Designing a minibinder against an FAD:protein FMN transferase

The target is the FAD:protein FMN transferase of Iodidimonas gelatinilytica, or possibly one domain of it. The site is the face of a helix together with the edge of a neighbouring strand.

Target sequence: MELVELLQRAKSISRATNGLFDITVQPLWQRYHRYYSAHPDAETPPPVDDILPLINWRAVRIDPAHIGFDKPGMAITLNGIAQGYITDRVADLLKRNGVDRVLLDLGETRAMGLREDGRAWAVGVADPQAPARISGHIECVDRAVATSGGYGLMFDAARRISHLLNPHTGASIPAARSITVVADQAATADAWSTTFSLMKNKDIIKQAVQMDHLAVYQSDPTQGLKHLV

Starting minibinder, 91 residues: MIIIISAKERRIKVENDDGYDVFDAAIVLYLILEALFQSGDNNFDDVLKDLREMFGDDDDDVIEFEIKDEEDLEELLEAFRRLRRRRRRRR

Modelled complex:
């Protein structure tokens, strides 16, 4: 039941982004991982043309009894949404049981209610090039915060090839910045931070202004934390 | 994996500790909280009280516990079952 719900939610986001958010990206991730594990200093990326046909969110069949694929070799990853989802499940459990004021830092962030002193929660956003440093804070009441960026996870020894992979082209997106999304649910913030990290700012703004209760921030080494919408 | 609960700050945090996925830590936290609410905890103070009984010092504002493997998790869940039985006797 929970897995089916999460997969349906992921497909809805895939539909809204014309496939830029795509849980079937796993074979592409595995290709990069294996390639740079064997060749940590490689100057060129792995060939991907043979696996791009396997990257197809529409080919995931969701059935209460099982999950299937239209092609052999397909695989999924929930890394772009599952952390936010479990954060939301913890928040919902706490709320159902009368716990209404707490900050959850479970890989993604969910701010429930106000602090004891009546102030909003302050959620720190890490500097994309120096994760131990905070580039700014976002004030939150009953909101979730999720951040995506390439600086934390790299495939190669030189740290040039990020884990941010474009499912259409198979290319790694350079780690120039991080994207932080504030939303009502951590799963929403998580998935859209991943998606927006693959987009240009104009397209982020165009998409986000159509969405209720969603804010987007960018953090880069030159400008720090900036509110995009 | 490490689960950190700060009573003063009202903050619950999970951290990845060598080989454990942060996602797995959050699932374990969910299971722990679910077990505590089944034992009758109704608010954050009740949750803290039960966790302090199992892990905390008298003066500890921060509760930190580590779960290294599946045997640790099973031991923890059995400890919660014992708390539930004791709480039923006192009620």
């Amino acid at each position: 039941m929970e897995l089916v719900e999460l997969l349906q939610r992921a497909k809805s986001i895939s539909r809204a982004t014309n496939g830029l958010f795509d849980i079937t990206v796993q074979p592409l991730w595995q290709r990069y991982h294996r390639y740079y594990s064997a060749h940590p200093d490689a100057e060129t990326p792995p060939p991907v043309d043979d696996i791009l046909p396997l990257i197809n969110w529409r080919a995931v069949r969701i059935d209460p009894a099982h999950i299937g694929f239209d092609k052999p070799g397909m695989a999924i990853t929930l890394n772009g949404i599952a952390q936010g989802y479990i954060t939301d499940r913890v928040a919902d459990l706490l709320k159902r049981n009368g716990v209404d004021r707490v900050l959850l830092d479970l890989g993604e962030t969910r701010a429930m209610g106000l602090r004891e002193d009546g102030r909003a929660w302050a959620v720190g956003v890490a500097d994309p090039q120096a994760p131990a440093r905070i580039s700014g804070h976002i004030e939150c009441v009953d909101r979730a915060v999720a951040t995506s960026g390439g600086y934390g996870l790299m495939f190669d020894a030189a740290r040039r090839i990020s884990h941010l992979l474009n499912p259409h082209t198979g290319a790694s997106i350079p780690a120039a910045r991080s994207i932080t999304v504030v939303a009502d649910q951590a799963a929403t913030a998580d998935a859209w931070s991943t998606t927006f990290s693959l987009m240009k700012n104009k397209d982020i703004i165009k998409q986000a202004v159509q969405m209720d209760h969603l804010a987007v921030y960018q953090s880069d080494p030159t400008q720090g934390l900036k509110h995009l919408v | 994996m490490i689960i950190i609960i700060s009573a003063k700050e009202r903050r619950i945090k999970v951290e990845n500790d060598d080989g454990y996925d942060v996602f797995d830590a959050a699932i374990v936290l969910y299971l722990i909280l679910e077990a505590l609410f089944q034992s009758g905890d109704n608010n954050f103070d009740d949750v803290l009280k039960d966790l302090r009984e199992m892990f905390g010092d008298d003066d500890d504002d921060v509760i930190e516990f580590e779960i290294k493997d599946e045997e640790d998790l099973e031991e923890l869940l059995e400890a919660f079952r014992r708390l539930r039985r004791r709480r039923r006797r006192r009620r």

The target helix presents Ala82, Gln83, Ile86, Arg89, Val90, Leu93, Leu94 and Asn97, and a loop carrying Val99 and Arg101 leads into the strand, Val102 to Asp105, followed by Leu106. The binder's second strand pairs with this target strand, while its first helix lies against the target helix.

Every structure and every effect of a change described here is computed, not measured. Each variant is made from, and compared with, the best design so far, called the incumbent. Changed positions always belong to the binder.

1. How does p.Val22Pro/p.Ala26Pro/p.Leu73Phe compare with the starting design? Result: it is a poorer predicted binder and is dropped. In the first helix, Val22 packs against target Gln83, which Pro22 only grazes. Pro26 keeps alanine's contact with target Ile86 and also reaches Leu106, while position 73, in the third helix, makes no lasting target contact with either side chain. Binder Phe23 loses its backbone hydrogen bond to Gln83. A looser hold on Gln83 may explain the decline, but the three changes cannot be judged separately.

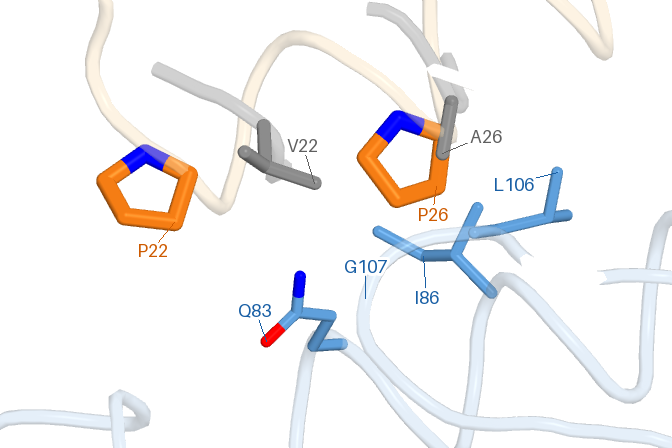
Changes p.Ala26Pro and p.Val22Pro near target Gln83, Ile86 and Leu106, with old side chains gray, new ones orange and target residues blue. Dashes in these pictures mark polar contacts in a single prediction; the text goes by what most predictions agree on, which may be fewer bonds.

2. What does p.Arg10Glu/p.Asn16Ser/p.Phe37Gln do? Result: it is expected to reduce affinity sharply, and no reliable complex is predicted. In the incumbent, Arg10 on the second strand forms a salt bridge with target Glu116 and hydrogen bonds to the backbone of Arg101 and Leu103. Glutamate there would put like charges together. Phe37, on the first helix, covers target Leu93, Leu94 and Asn97, a largely nonpolar patch less suited to glutamine. Either loss could matter, whereas the loop residue Asn16 has no stable target contact to lose.

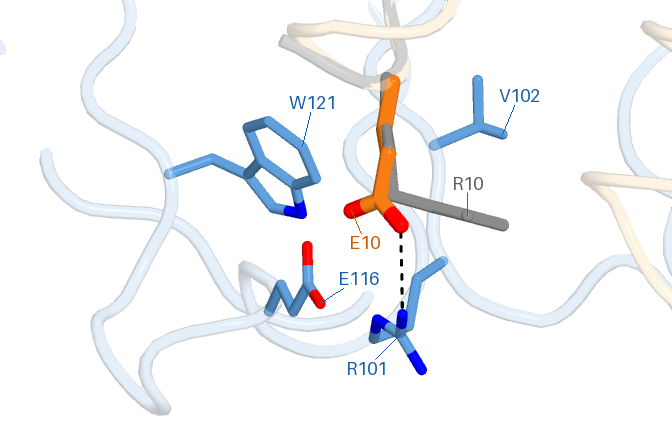
Change p.Arg10Glu with target Arg101, Val102, Glu116 and Trp121.

3. How does p.Glu9Ile/p.Arg11Trp/p.Phe37Asn fare? Result: this is a much poorer predicted binder, with no dependable placement on the target. The incumbent's Glu9, in a loop, merely brushes target Trp121, and its Arg11 rests on Leu103, where a rigid tryptophan might fit less easily. Asparagine at 37 is small and polar, so it probably cannot replace the ring against target Leu93 and Leu94. That is a plausible cause, though it is not isolated here.

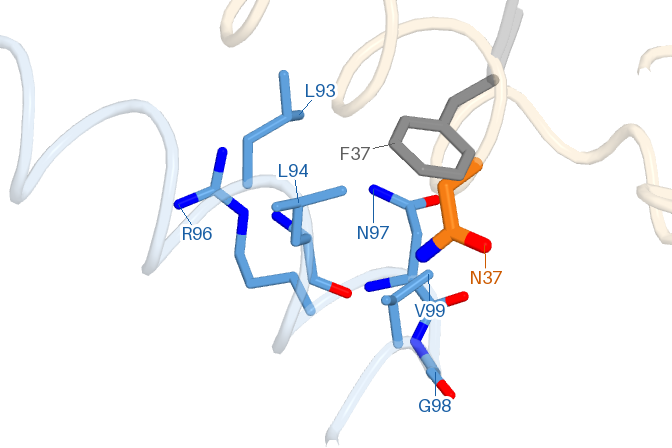
Change p.Phe37Asn, laid onto the incumbent's pose, with target Leu93, Leu94, Asn97 and Val99.

4. What follows from p.Arg10Leu/p.Val14Asn/p.Glu34Gly? Result: expected affinity falls steeply, and the model cannot settle how the two proteins meet. Leucine at 10 has no charge to pair with target Glu116. Val14 makes a backbone hydrogen bond to target Asp105 and packs on Leu106; asparagine is less suited both to a strand and to a nonpolar neighbour. Glu34 hardly meets target Leu93, but glycine could destabilise the first helix. Any of these may contribute.

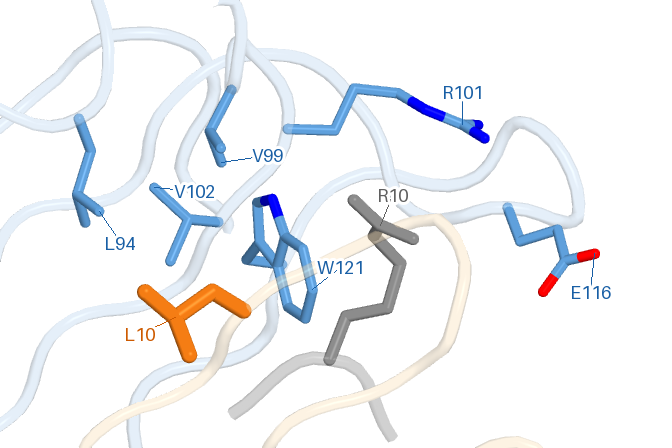
Change p.Arg10Leu with target Arg101, Val102, Glu116 and Trp121.

5. What is the effect of p.Ile12Asp/p.Phe23His/p.Phe37Lys? Result: the variant is a far poorer predicted binder, and its position on the target is uncertain. Ile12 sits in the middle of the strand pairing, with its backbone bonded to target Leu103 and Asp105 and its side chain against Val102 and Leu104. Aspartate would bring a charge into that greasy space. Histidine replaces the Phe23 ring that lies on target Ala82, Gln83 and Ile86, and lysine puts another charge beside Leu93 and Leu94. All three make nonpolar contact sites more polar, so the cost may be shared.

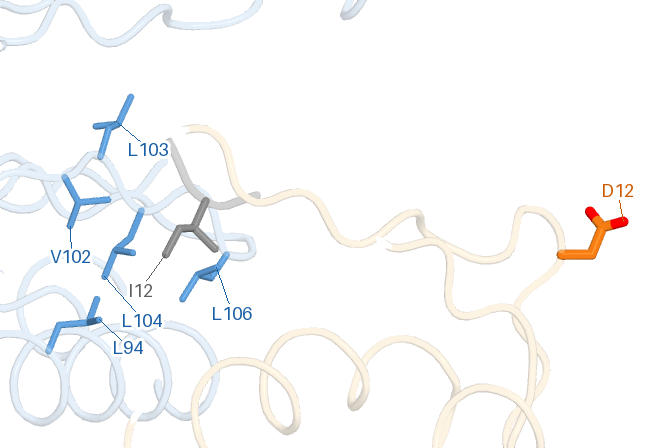
Change p.Ile12Asp, laid onto the incumbent's pose, with target Val102, Leu104 and Leu106.

6. What does p.Ile4Thr do? Result: expected affinity is essentially unchanged, and the incumbent stays. Position 4 lies on the binder's first strand, where neither isoleucine nor threonine holds a contact with the target. Both are beta-branched and comfortable in strands, which may be why the change passes quietly.

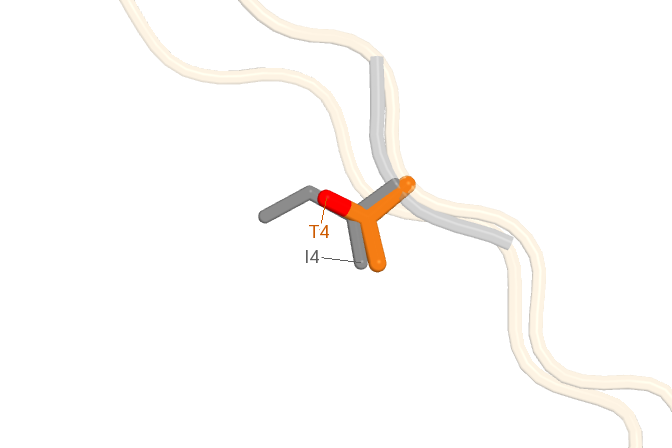
Change p.Ile4Thr, with no target residue near enough to draw.

7. How does p.Phe44Trp fare? Result: it is a better predicted binder and becomes the incumbent. From the binder's second helix, Phe44 packs on target Val99. Trp44 keeps that contact and extends to Leu94. The larger indole ring appears to cover more of the nonpolar surface where the target helix gives way to its loop. Because this is the only change, the gain can be assigned to it.

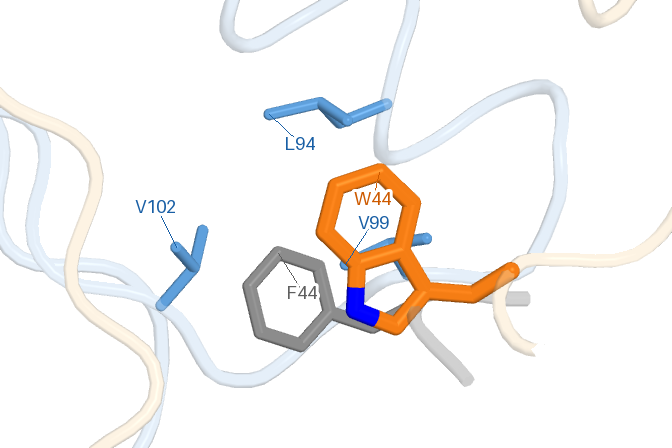
Change p.Phe44Trp with target Leu94, Val99 and Val102.

8. What follows from p.Glu9Phe/p.Phe23Met/p.Glu34Met? Result: the changes are expected to reduce affinity greatly, and the binder adopts a different pose. Phe9 lacks even glutamate's slight touch on target Trp121. Met23 has no persistent target contact, so the packing of Phe23 on Ala82, Gln83 and Ile86 is gone, along with its backbone bond to Gln83. Met34 does pack on target Leu93, which Glu34 only skims. Losing the hold at this end of the helix could be a cause of the shift or a consequence of it.

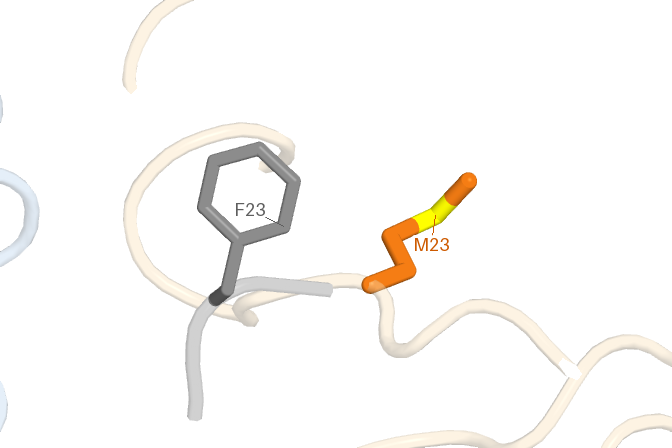
Change p.Phe23Met, with the old binder laid onto the new pose and no target residue near enough to draw.

9. What is the effect of p.Phe37Glu? Result: this variant is a much poorer predicted binder. Glu37 forms a salt bridge with target Arg96 and a hydrogen bond to Asn97, and binder Leu33 and Glu34 now pack on Leu93. However, position 37 itself no longer covers Leu93 or Leu94. The inference is that exposed polar bonds, which compete with water, do not repay the lost hydrophobic burial. This single change also supports the suspicion raised by glutamine, asparagine and lysine at 37.

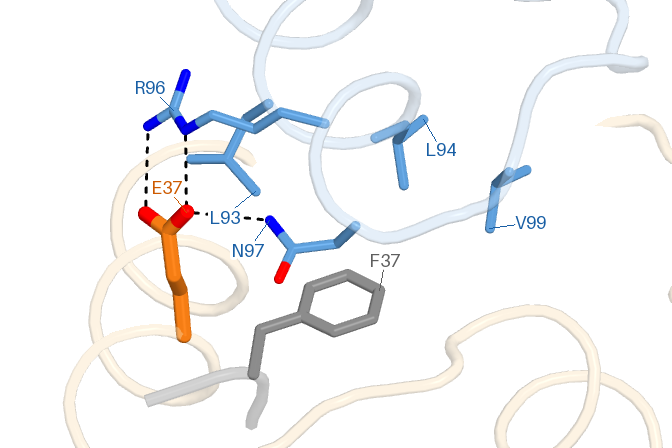
Change p.Phe37Glu with target Leu93, Leu94, Arg96 and Asn97.

10. How does p.Ala26Pro/p.Leu29Ser/p.Phe37Tyr fare? Result: a large drop in affinity is expected, with no trustworthy bound arrangement. All three positions lie on the first helix. In the incumbent, Ala26 meets target Ile86 and Leu29 meets Leu106, a nonpolar contact that serine is probably too small and polar to keep. Tyrosine preserves the ring at 37 but adds a hydroxyl near the target's leucines. Proline, which can strain a helix, also arrives, so this variant does not show whether tyrosine alone is tolerated.

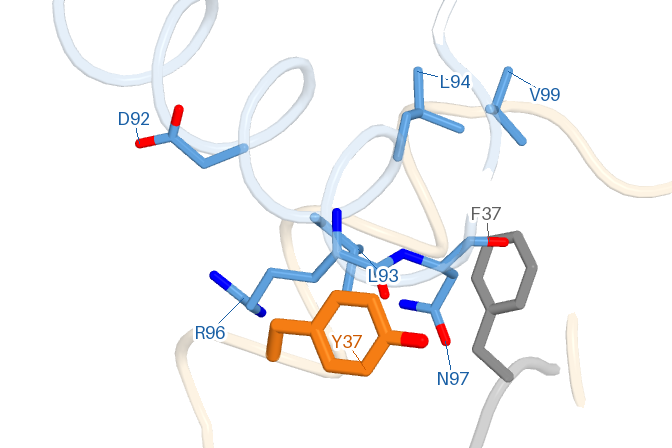
Change p.Phe37Tyr, laid onto the incumbent's pose, with target Leu93, Leu94, Arg96 and Asn97.

11. What does p.Arg11Lys do? Result: it is a comparable predicted binder and is not carried forward. Lys11 lies on target Leu103 as arginine does and also contacts Trp121. Both side chains offer a long aliphatic stem with a positive tip, so they seem interchangeable here.

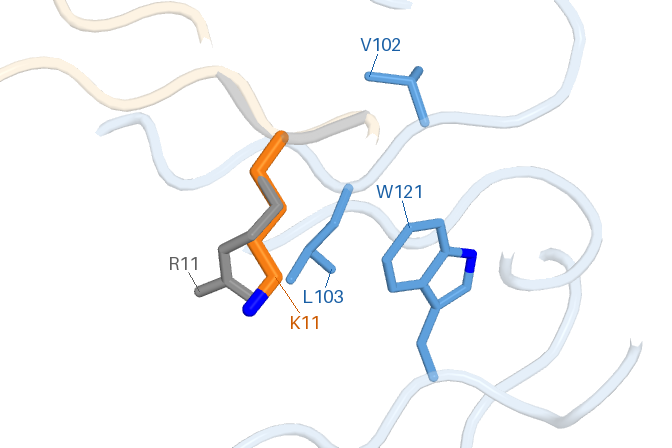
Change p.Arg11Lys with target Val102, Leu103 and Trp121.

12. What follows from p.Ile12Lys/p.Ile27Met/p.Leu29Glu? Result: predicted binding is far poorer, and no convincing complex emerges. Lysine replaces the Ile12 side chain that nestles against target Val102 and Leu104, and glutamate replaces Leu29 beside Leu106. Methionine is a milder substitute for Ile27, which lies on target Ile86. Burying charge is the likely problem, consistent with aspartate at 12, although neither position is tested alone.

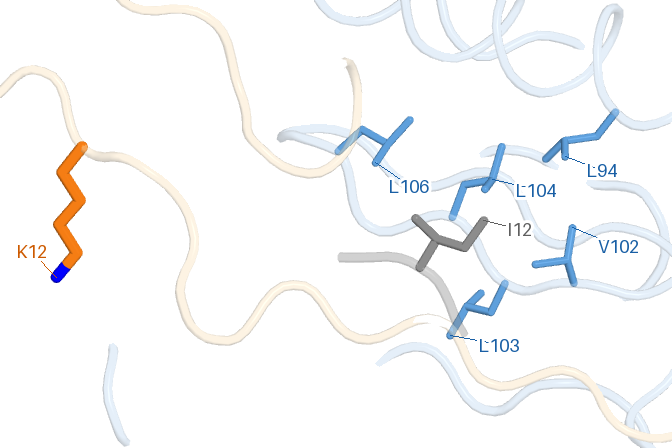
Change p.Ile12Lys, laid onto the incumbent's pose, with target Val102, Leu104 and Leu106.

13. What is the effect of p.Lys13Glu? Result: expected affinity stays about level, so Lys13 is kept. Both residues pack on target Asp105 from the second strand, but glutamate brings a like charge close to it. Binder Tyr30 also loses contact with target Ile86. The contacts do not explain why this costs so little; water may screen the repulsion.

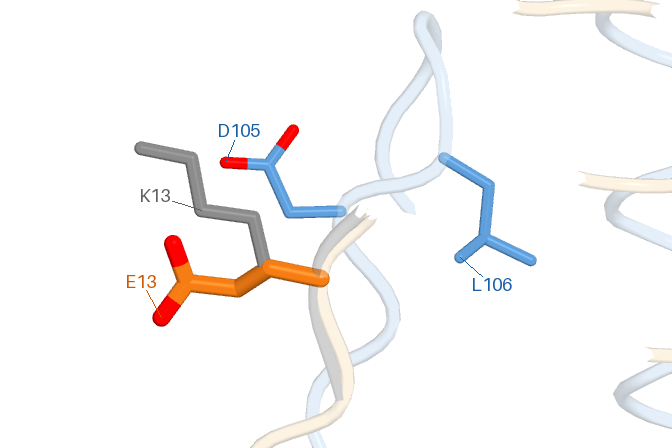
Change p.Lys13Glu with target Asp105 and Leu106.

14. How does p.Val14Ile fare? Result: the variant is neither a better nor a poorer predicted binder, and Val14 remains. Isoleucine preserves the backbone bond to target Asp105 and the packing on Leu106, as might be expected of another beta-branched, nonpolar residue. Binder Tyr30 gains a hydrogen bond to target Arg96, without evident benefit.

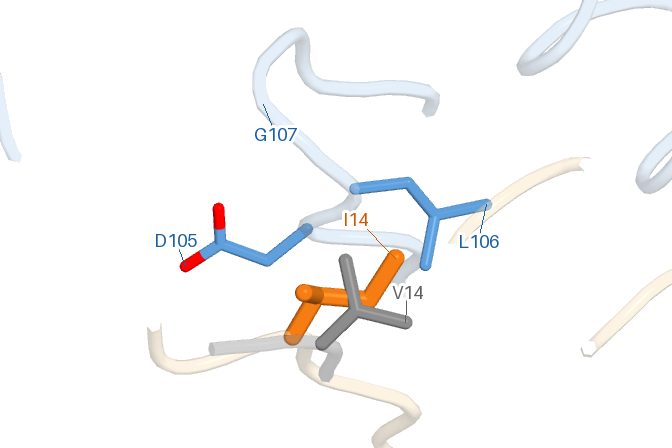
Change p.Val14Ile with target Asp105, Leu106 and Gly107.

15. What does p.Val22Pro/p.Phe23Val/p.Ala26Pro do? Result: it is expected to enhance affinity and becomes the incumbent. In the preceding incumbent, Val22 only skims target Gln83, Leu106 and Gly107; Pro22 makes a backbone hydrogen bond to Gln83. Val23 touches just Ala82, giving up phenylalanine's contacts with Gln83 and Ile86, but Pro26 spreads from Ile86 to Gln83 and Leu106. Binder Leu29 gains target Val90, while Tyr30 loses Ile86. A smaller residue at 23 may let the helix reseat with its prolines against the target. The same prolines appear in variant 1, but that design also differs at 23, 44 and 73, so the credit belongs to the combination.

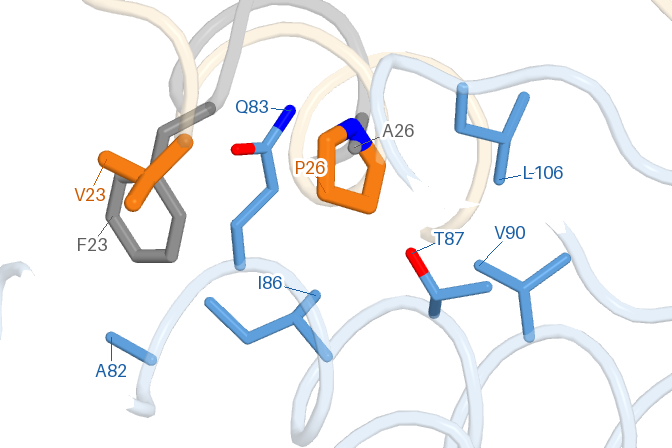
Changes p.Ala26Pro and p.Phe23Val with target Ala82, Gln83, Ile86, Val90 and Leu106.

The best design overall carries p.Val22Pro/p.Phe23Val/p.Ala26Pro/p.Phe44Trp. It is a far better predicted binder than the start, and its interface is modelled with confidence.

Final sequence: MIIIISAKERRIKVENDDGYDPVDAPIVLYLILEALFQSGDNNWDDVLKDLREMFGDDDDDVIEFEIKDEEDLEELLEAFRRLRRRRRRRR

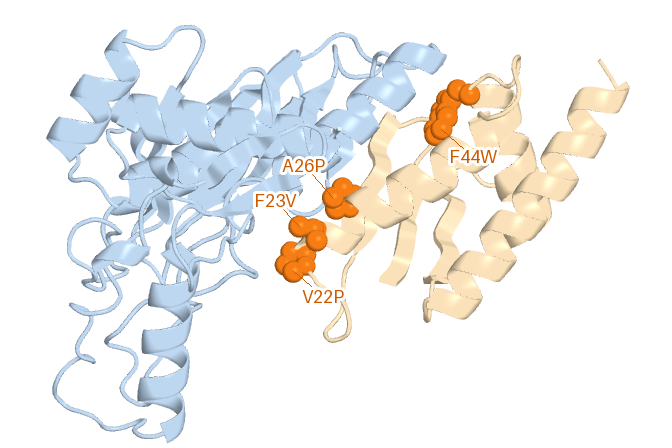
The final complex, with the target pale blue, the binder pale orange and side chains that differ from the start as orange spheres.

The predictions favor a binder that pairs a strand with target Leu103 to Asp105 and covers the adjacent hydrophobic surface. On that strand, they favor nonpolar, beta-branched residues at binder 12 and 14 and arginine at 10, facing target Glu116, although the preferences at 10 and 12 rest on combined changes. Position 11 accepts lysine, and 13 either charge. Along the first helix, Pro22, Val23 and Pro26 work as a set around target Ala82, Gln83 and Ile86, followed by packing from Ile27, Leu29, Tyr30 and Leu33. The clearest preferences are for large hydrophobic rings near target Leu94: phenylalanine at 37 and tryptophan at 44. The predictions argue against charged or small polar side chains at 12, 29 and 37, and against trading nonpolar packing at 37 for a salt bridge.